User: The target is a DinB-like domain-containing protein from Chloroflexota.

Target sequence: MSLTTRIQAIKDNLNQSQQYLNTILEQVDNRWETPVYSDGAAWNVRQLLIHLSVADKGMLGQIQRIVAGEEGVPEDFDLERYNRRSVEKRETMTVEEARAAIENAHQEILQWLDNIEDESVLDLEGRHGSLNIMTIEQILIIIGNHKRDHAKDIAKALNIE

Starting binder: SGDTEDQAIARLRRYKRRFARSMRRHPHLFRGQNPADVVRENLRKWVRLRYGGGKNRRLKRRRERVIEELAARMEQ

The two are predicted to dock like this:
């Protein structure tokens, strides 16, 4: 499997995850304030979109820090607190703004991938927000899977197929 | 880094607690994996990340010694 195939597989996963999210969101039909989760932060659909916009941008930032030779997030990073606080700070963000921010982050990640000159950068390791130390490639896979998992949760909460 | 061996072990133990908590709070990120194995591997990577960097031959040998000692102590 060639070097370009490895990057293309990552891009395909990211694009498929983004398309799946958008397909679900087209069926929300103004139910943006419907709760998706009953535990923890108890986010509704709009709040979950805000979270996604922050999370994707944050993970790109983690990748960029690792490329710069940094370890990733601090050892005492609290992912749950960060996620909760980041949504609380953006309580007035509209669905339109959140969707635009998610799409923007998606395009930035694709552009970063297109600008890779040495594929071995994907093997660099750093601390992800979960405190698990992993490769940049693994972080990129998490971006797609995380988005897909949240989209599935929205679909379940709204009875969307 | 400048850490004594005891300082490194103390930092590693704090990190182990925080990581174990993170695994419990985000189980979907670790689905299908043995928790003890995940913890052990992540701590080895932590040691490599913090003490194993650099292209200098002296730093490389120090890294290997620190990793071996911490692994032995973590089994205690």
């Amino acid at each position: 499997m060639s070097l370009t195939t490895r990057i293309q597989a990552i891009k395909d996963n990211l694009n498929q995850s983004q398309q799946y999210l958008n397909t679900i969101l087209e069926q929300v039909d103004n139910r943006w304030e419907t709760p998706v989760y009953s535990d923890g932060a108890a986010w509704n659909v709009r709040q979950l979109l805000i979270h996604l916009s922050v999370a994707d941008k944050g993970m790109l930032g983690q990748i960029q820090r690792i490329v710069a030779g940094e370890e990733g997030v601090p050892e005492d990073f609290d992912l749950e607190r960060y996620n909760r606080r980041s949504v609380e700070k953006r309580e007035t963000m509209t669905v339109e703004e959140a969707r635009a921010a998610i799409e923007n982050a998606h395009q930035e990640i694709l552009q970063w991938l297109d600008n890779i000159e040495d594929e071995s950068v994907l093997d660099l390791e750093g601390r992800h927000g979960s405190l698990n130390i992993m490769t940049i490639e693994q972080i990129l896979i998490i971006i797609g899977n995380h988005k897909r998992d949240h989209a599935k949760d929205i679909a379940k909460a709204l009875n969307i197929e | 880094s400048g850490d004594t061996e005891d300082q490194a072990i103390a930092r590693l133990r704090r990190y182990k607690r925080r990581f174990a908590r993170s695994m419990r709070r985000h189980p979907h990120l670790f689905r299908g994996q043995n928790p003890a194995d995940v913890v052990r591997e992540n701590l080895r990577k932590w040691v490599r990340l913090r003490y194993g960097g650099g292209k200098n031959r002296r730093l490389k040998r120090r890294r290997e010694r620190v990793i071996e000692e911490l692994a032995a102590r973590m089994e205690q």

Advisor: All structures and binding effects here are predictions from scoring modelled interfaces, not measurements.

User: What does H26Y/N42Q do to the binder?

Advisor: Its predicted effect is strongly negative. In the starting binder, loop residue H26 rests against target L79, while N42 in helix 2 hydrogen-bonds to the backbone of target L131 and I133. The mutant cannot be placed reliably. Glutamine may be too long for those bonds, but the bulkier tyrosine could also be responsible.

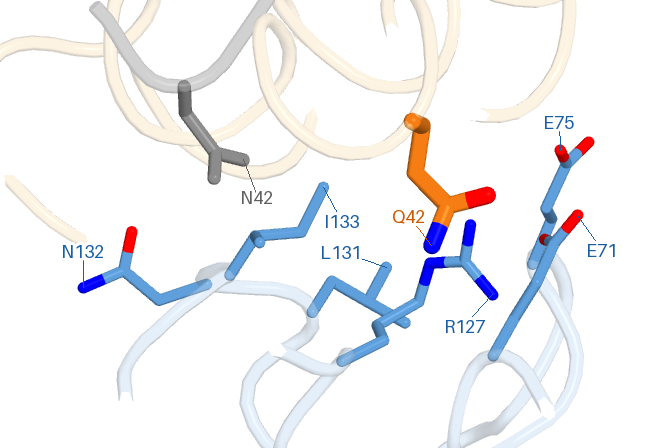
N42Q overlaid on the earlier pose, with the old side chain gray, the new one orange and target residues, including L131, N132 and I133, blue. Each close-up shows one of several predicted models, with close polar atoms joined by dashes; the description keeps to bonds found in a majority of the models.

User: How about H26V/K45Y?

Advisor: It is far inferior by the score. Binder K45, in helix 2, forms a salt bridge with target E125 and a hydrogen bond to the backbone of target I133. Tyrosine lacks the charge for that bridge, and valine may fit target L79 less well, though no dependable pose emerges to show this.

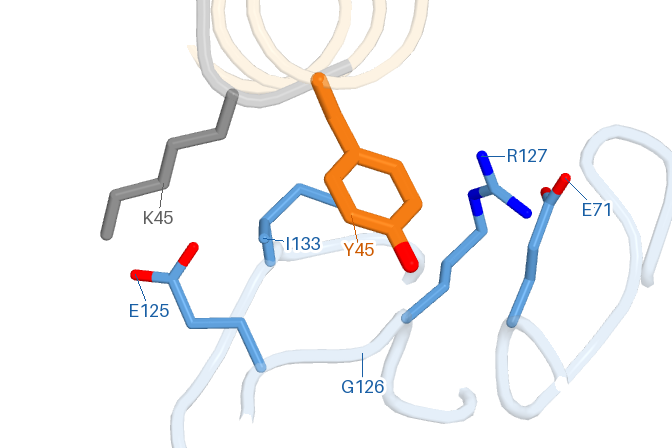
K45Y beside target E125, G126 and I133.

User: And R18Y/F30S?

Advisor: The predicted effect is large and negative. R18 in binder helix 1 lies against target D76, and F30 in the binder loop against target N132. The mutant's placement is uncertain, perhaps because it loses both a positive charge near an acidic loop and a broad aromatic surface.

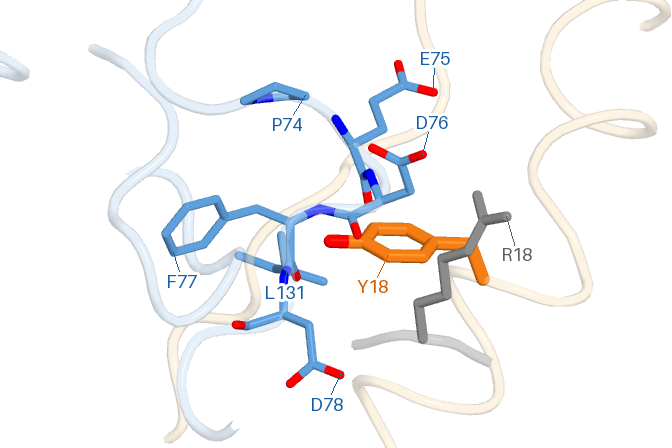
R18Y on the earlier pose, near target E75, D76 and D78.

User: What happens with V38A/L49R?

Advisor: This mutant is superior by the score and becomes the working design. Both positions are in helix 2, and 38 has no consistent target contact before or after. Binder L49 touches target E71 and I133, whereas R49 keeps the I133 contact and hydrogen-bonds to the backbone of target E125. Elsewhere, binder Y15 gains a hydrogen bond to target R127, binder F30 meets target S130, and binder R31 forms a salt bridge with target D149. Arginine plausibly suits this acidic patch, with a stem that packs and a tip that donates hydrogen bonds, but V38A may contribute too.

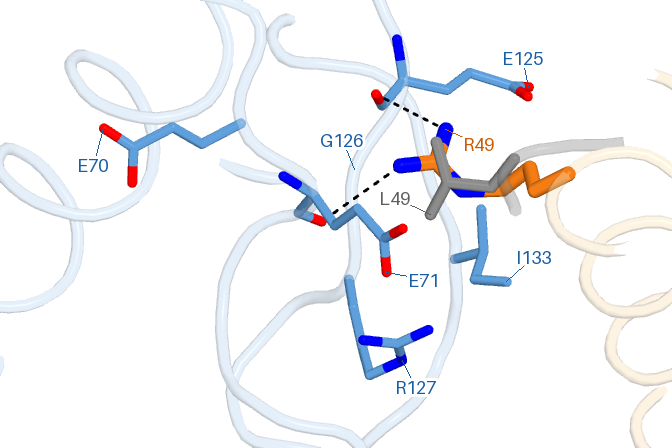
L49R among target E71, E125 and I133.

User: What does F19H/W46L do on that background?

Advisor: It has a strongly negative predicted effect. In helix 1, H19 retains phenylalanine's contact with target L131 and adds a hydrogen bond to target N132. In helix 2, W46 covers and hydrogen-bonds to target E75, which leucine only grazes. Binder R50 gains a salt bridge with target E71 but nears the like-charged target R127, which loses its bond to binder Y15. The new polar contacts apparently cannot compensate.

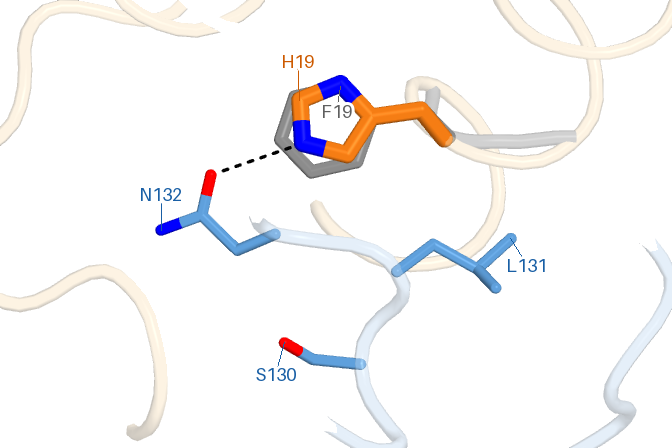
F19H with target S130, L131 and N132.

User: How does H26L/K45N compare?

Advisor: By the score, it is far inferior to the working design. There, binder H26 touches target L79 and E80, and binder K45 pairs with target E125. The mutant has no trustworthy pose. Short, neutral asparagine probably cannot replace lysine, and leucine offers nothing polar to target E80.

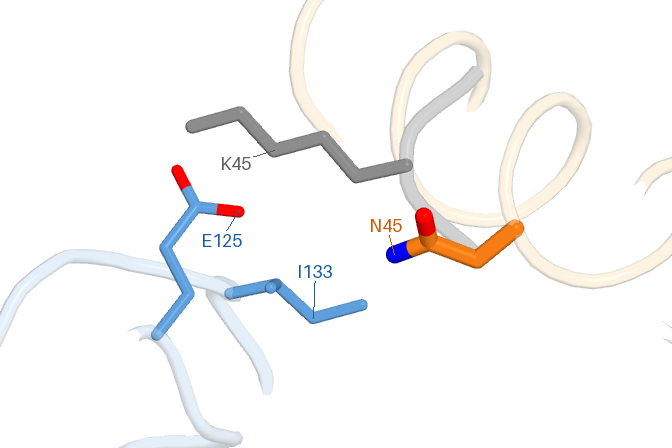
K45N superimposed on the earlier pose, with target E125 and I133.

User: What about F30I/K45Y?

Advisor: The predicted effect is sharply negative. Binder F30 contacts target S130 and N132, but isoleucine only brushes the latter. Y45 lies against target G126 and I133 without lysine's salt bridge or backbone bond. Despite some new contacts elsewhere, binder N42 and R49 lose their bonds to the backbone of target I133 and E125, respectively, suggesting a looser hold on these strands.

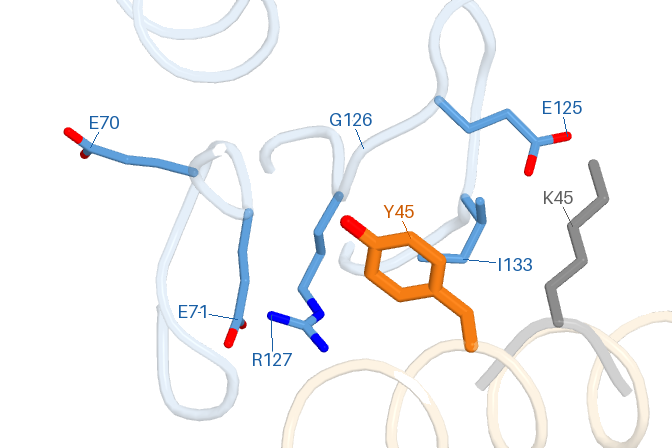
K45Y next to target E125, G126 and I133.

User: And Y15K/R31L?

Advisor: This one is much inferior by the score. Y15 in helix 1 nestles against target E75, R127 and L131, hydrogen-bonding to R127 and the L131 backbone, while loop residue R31 pairs with target D149. Losing the ring, the salt bridge or both may explain why the mutant finds no clear placement.

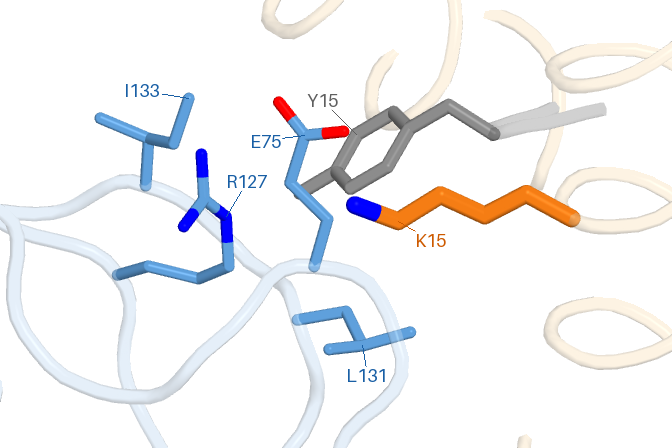
Y15K on the earlier pose, with target E75, R127 and L131.

User: What comes of H28R/R31E?

Advisor: A large negative effect is predicted. The binder adopts a different pose, in which loop position 28, formerly just skimming target H146 and D149, hydrogen-bonds to target N115 and E117. Binder E31 has no lasting contact. Reversing the charge that faces target D149 could disfavor the original arrangement.

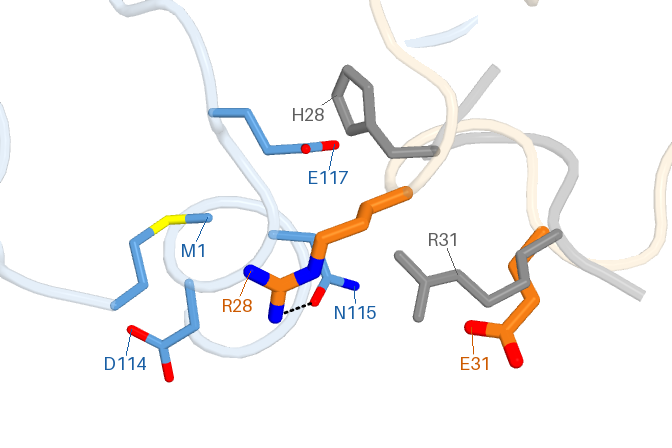
H28R/R31E near target N115 and E117, with the old binder overlaid on the new pose.

User: How does H26Y/R31A fare?

Advisor: It is far inferior by the score. Alanine cannot form the bridge to target D149, and the pose changes. Binder Y26 leaves target L79 and E80 for D118, S120, V121 and L124, hydrogen-bonding to S120 and the V121 backbone. A well-surrounded side chain evidently need not mean a better interface overall.

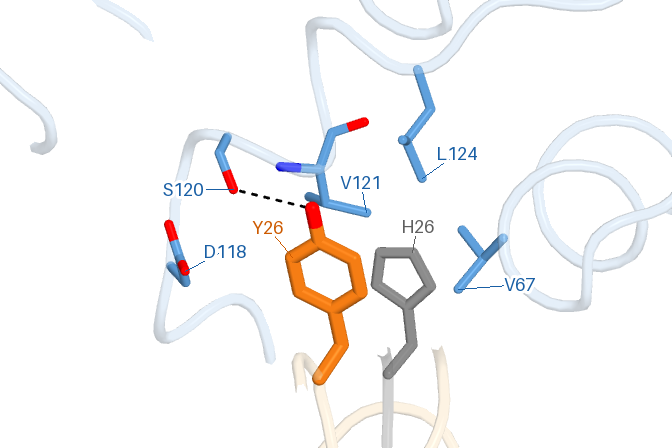
H26Y with target D118, S120, V121 and L124, the old binder laid onto the new pose.

User: What does F19E/K45R do?

Advisor: Its predicted effect is heavily negative. Binder F19 sits against target L131 and N132, where a charged glutamate is probably costly to bury. Arginine keeps the charge of K45 but may not reproduce its fit with target E125 and I133. The mutant's pose is unresolved, and neither substitution can be singled out.

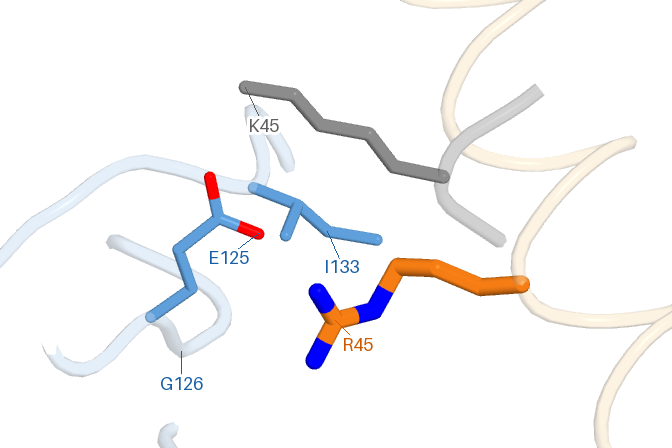
K45R overlaid on the earlier pose, beside target E125, G126 and I133.

User: And F30Y/R31L?

Advisor: That mutant is inferior by the score. Binder Y30 preserves the ring's contacts with target S130 and N132 and adds a hydrogen bond to the S130 backbone. Binder L31 exchanges the salt bridge with target D149 for contact with target Q138 and I142. The lost charge pair may outweigh these gains.

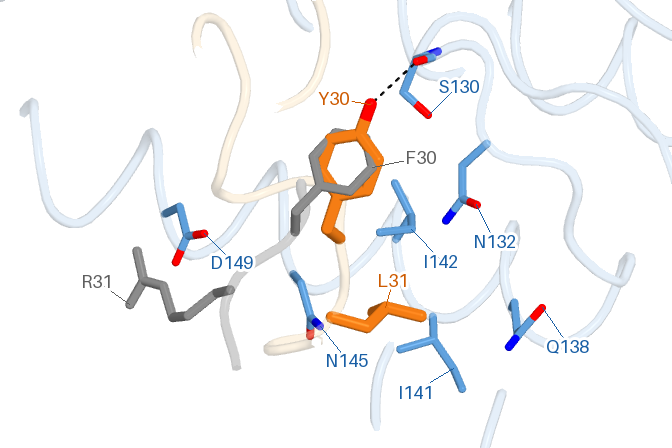
F30Y/R31L with target S130, N132, Q138, I142 and D149.

User: What about F19Y/R25A?

Advisor: The predicted effect is negative. Y19 keeps the contacts with target L131 and N132 and hydrogen-bonds to the latter. Further along helix 1, R25 forms a salt bridge with target E80, which alanine scarcely reaches. That loss seems the likelier cause, although the pair does not isolate it.

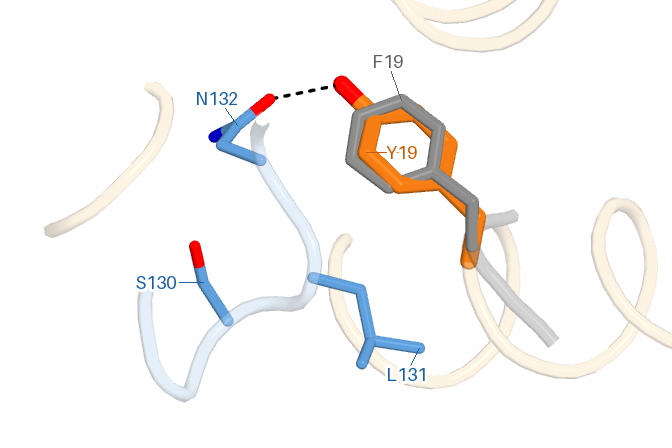
F19Y beside target S130, L131 and N132.

User: How does R18H/F30H turn out?

Advisor: It is markedly inferior by the score. The pose shifts, with H18 leaving target D76 to graze E125 and H30 failing to hold target S130 and N132. Binder Y15 also loses target E75 and R127. Histidine seems a poor stand-in for a long cation, a hydrophobic ring, or both.

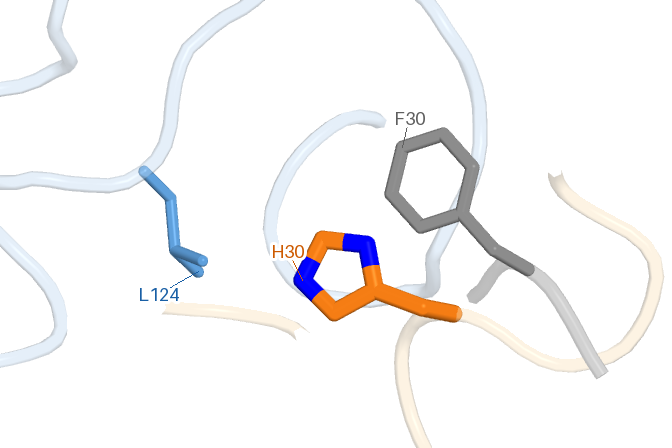
F30H and target L124, with the old binder superimposed on the new pose.

User: What is the effect of L29V/R49G?

Advisor: It is predicted to be strongly negative. Binder loop residue L29 only lightly touches target L79, H128, S130 and I142, while R49 engages target I133 and the E125 backbone. No convincing pose remains. Glycine removes that side chain and may destabilize helix 2, though valine could share the blame.

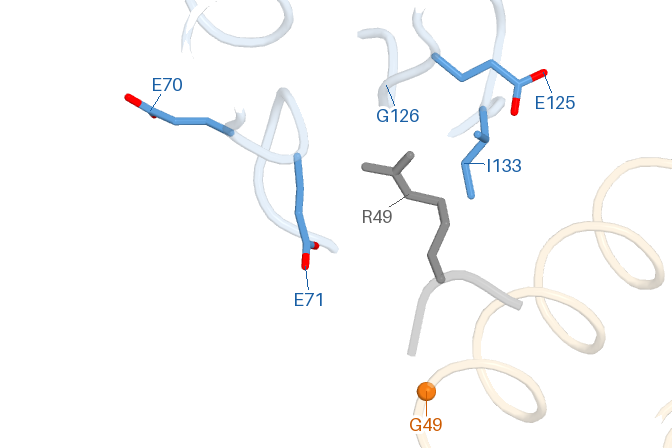
R49G on the earlier pose, near target E71, E125 and I133.

User: And Q7E/R73A?

Advisor: The predicted effect is positive, so both substitutions join V38A/L49R in the working design. Neither position 7 in helix 1 nor position 73 in helix 3 makes a consistent target contact, before or after. The contacts do not explain this gain.

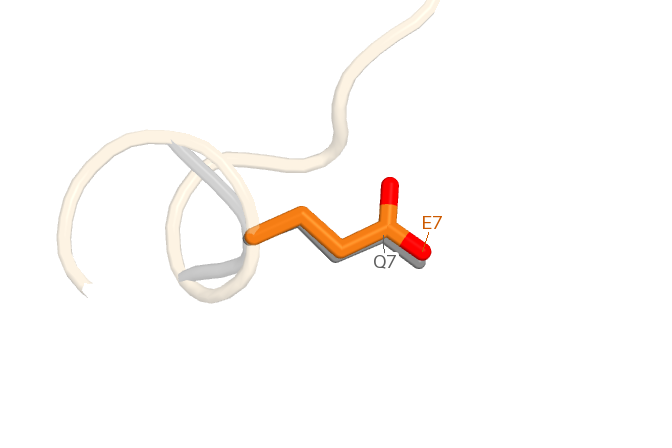
Q7E, with no target residue close enough to be drawn.

User: What does K16A/R18L do?

Advisor: It is far inferior to the new working design by the score. In helix 1, K16 has no regular partner on the target, while R18 leans on target D76. The mutant cannot be positioned with confidence. Removing positive charge near the target's acidic loop is one possible reason.

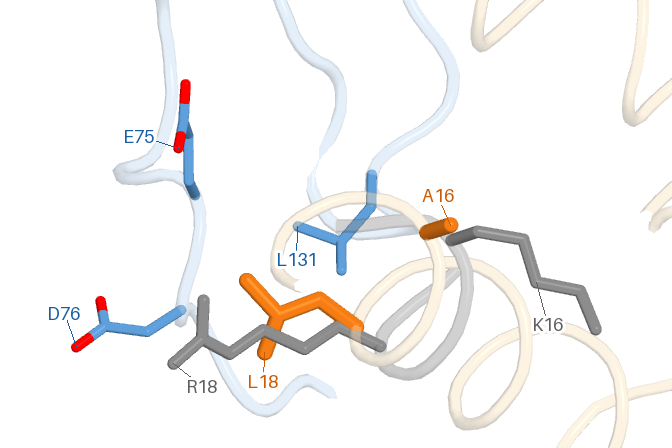
K16A/R18L overlaid on the earlier pose, with target E75, D76 and L131.

User: How about N42E/R49V?

Advisor: Here the predicted effect is very negative. Binder N42 bonds to the target backbone at L131 and I133, and R49 does so at E125. Neither a charged glutamate nor a valine side chain can donate a hydrogen bond, which may be why no reliable complex emerges.

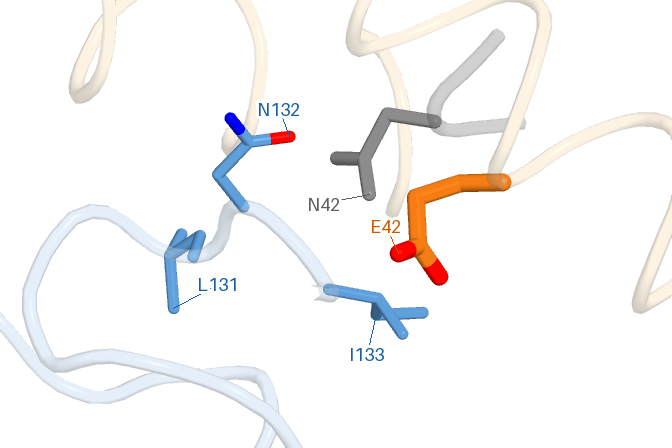
N42E on the earlier pose, beside target L131, N132 and I133.

User: And F30S/W46N?

Advisor: By the score, it is greatly inferior. Binder S30 loses the ring's contacts with target S130 and N132, and N46 gives up target E75 for a faint touch on E71. The pose shifts, breaking the bridge between binder R31 and target D149. Small polar side chains probably leave too little surface to seat the binder.

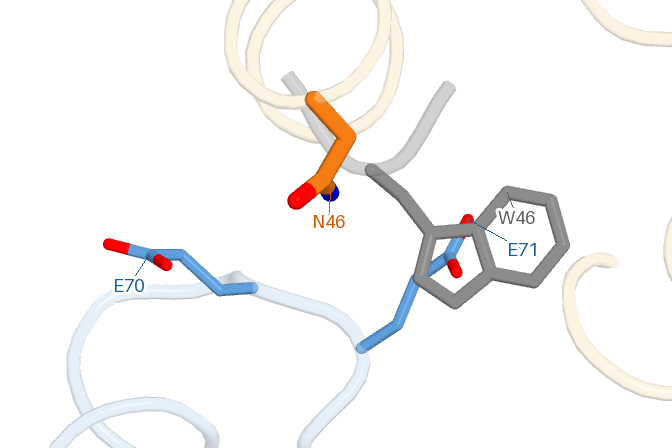
W46N near target E70 and E71, with the old binder laid onto the new pose.

User: Which design is best overall?

Advisor: The Q7E/V38A/L49R/R73A mutant, which is far superior to the start by the score and has a confidently predicted interface.

Its sequence: SGDTEDEAIARLRRYKRRFARSMRRHPHLFRGQNPADAVRENLRKWVRRRYGGGKNRRLKRRRERVIEELAAAMEQ

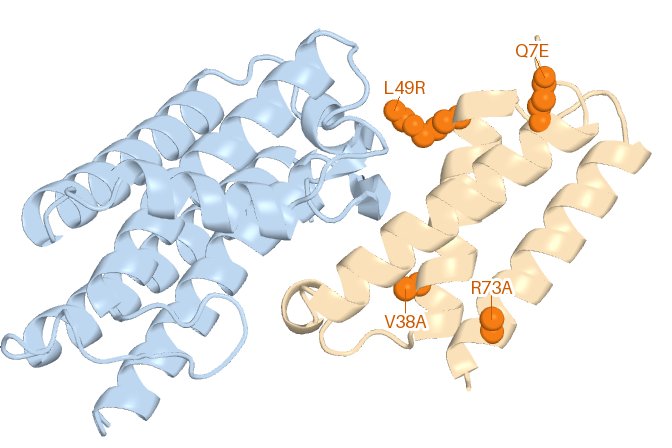
The final complex, with the target pale blue, the binder pale orange and the Q7E/V38A/L49R/R73A side chains as orange spheres.

User: What does this target want from a binder?

Advisor: The predictions favor hydrogen bonds to the target's exposed backbone, supported by aromatic rings and flanked by positive charge. Because the substitutions come in pairs, individual preferences are inferences.

The backbone bonds run from binder Y15 to target L131, S22 to target S130, N42 to target L131 and I133, K45 to target I133, and R49 to target E125. These positions appear to need hydrogen-bonding side chains of suitable reach. Large aromatics are favored at binder 19 and 30, against target S130 to N132, and at 15 and 46, beside target E75. Histidine remains the choice at 26, against target L79 and E80.

Around this core, binder R25, R31, K45 and R50 pair with target E80, D149, E125 and E75, respectively, and binder R18 lies by target D76. The predictions disfavor removing or reversing such charges, shrinking the aromatics, or replacing N42 with a longer or acidic residue. They also favor keeping an established salt bridge over trading it for an extra hydrogen bond elsewhere.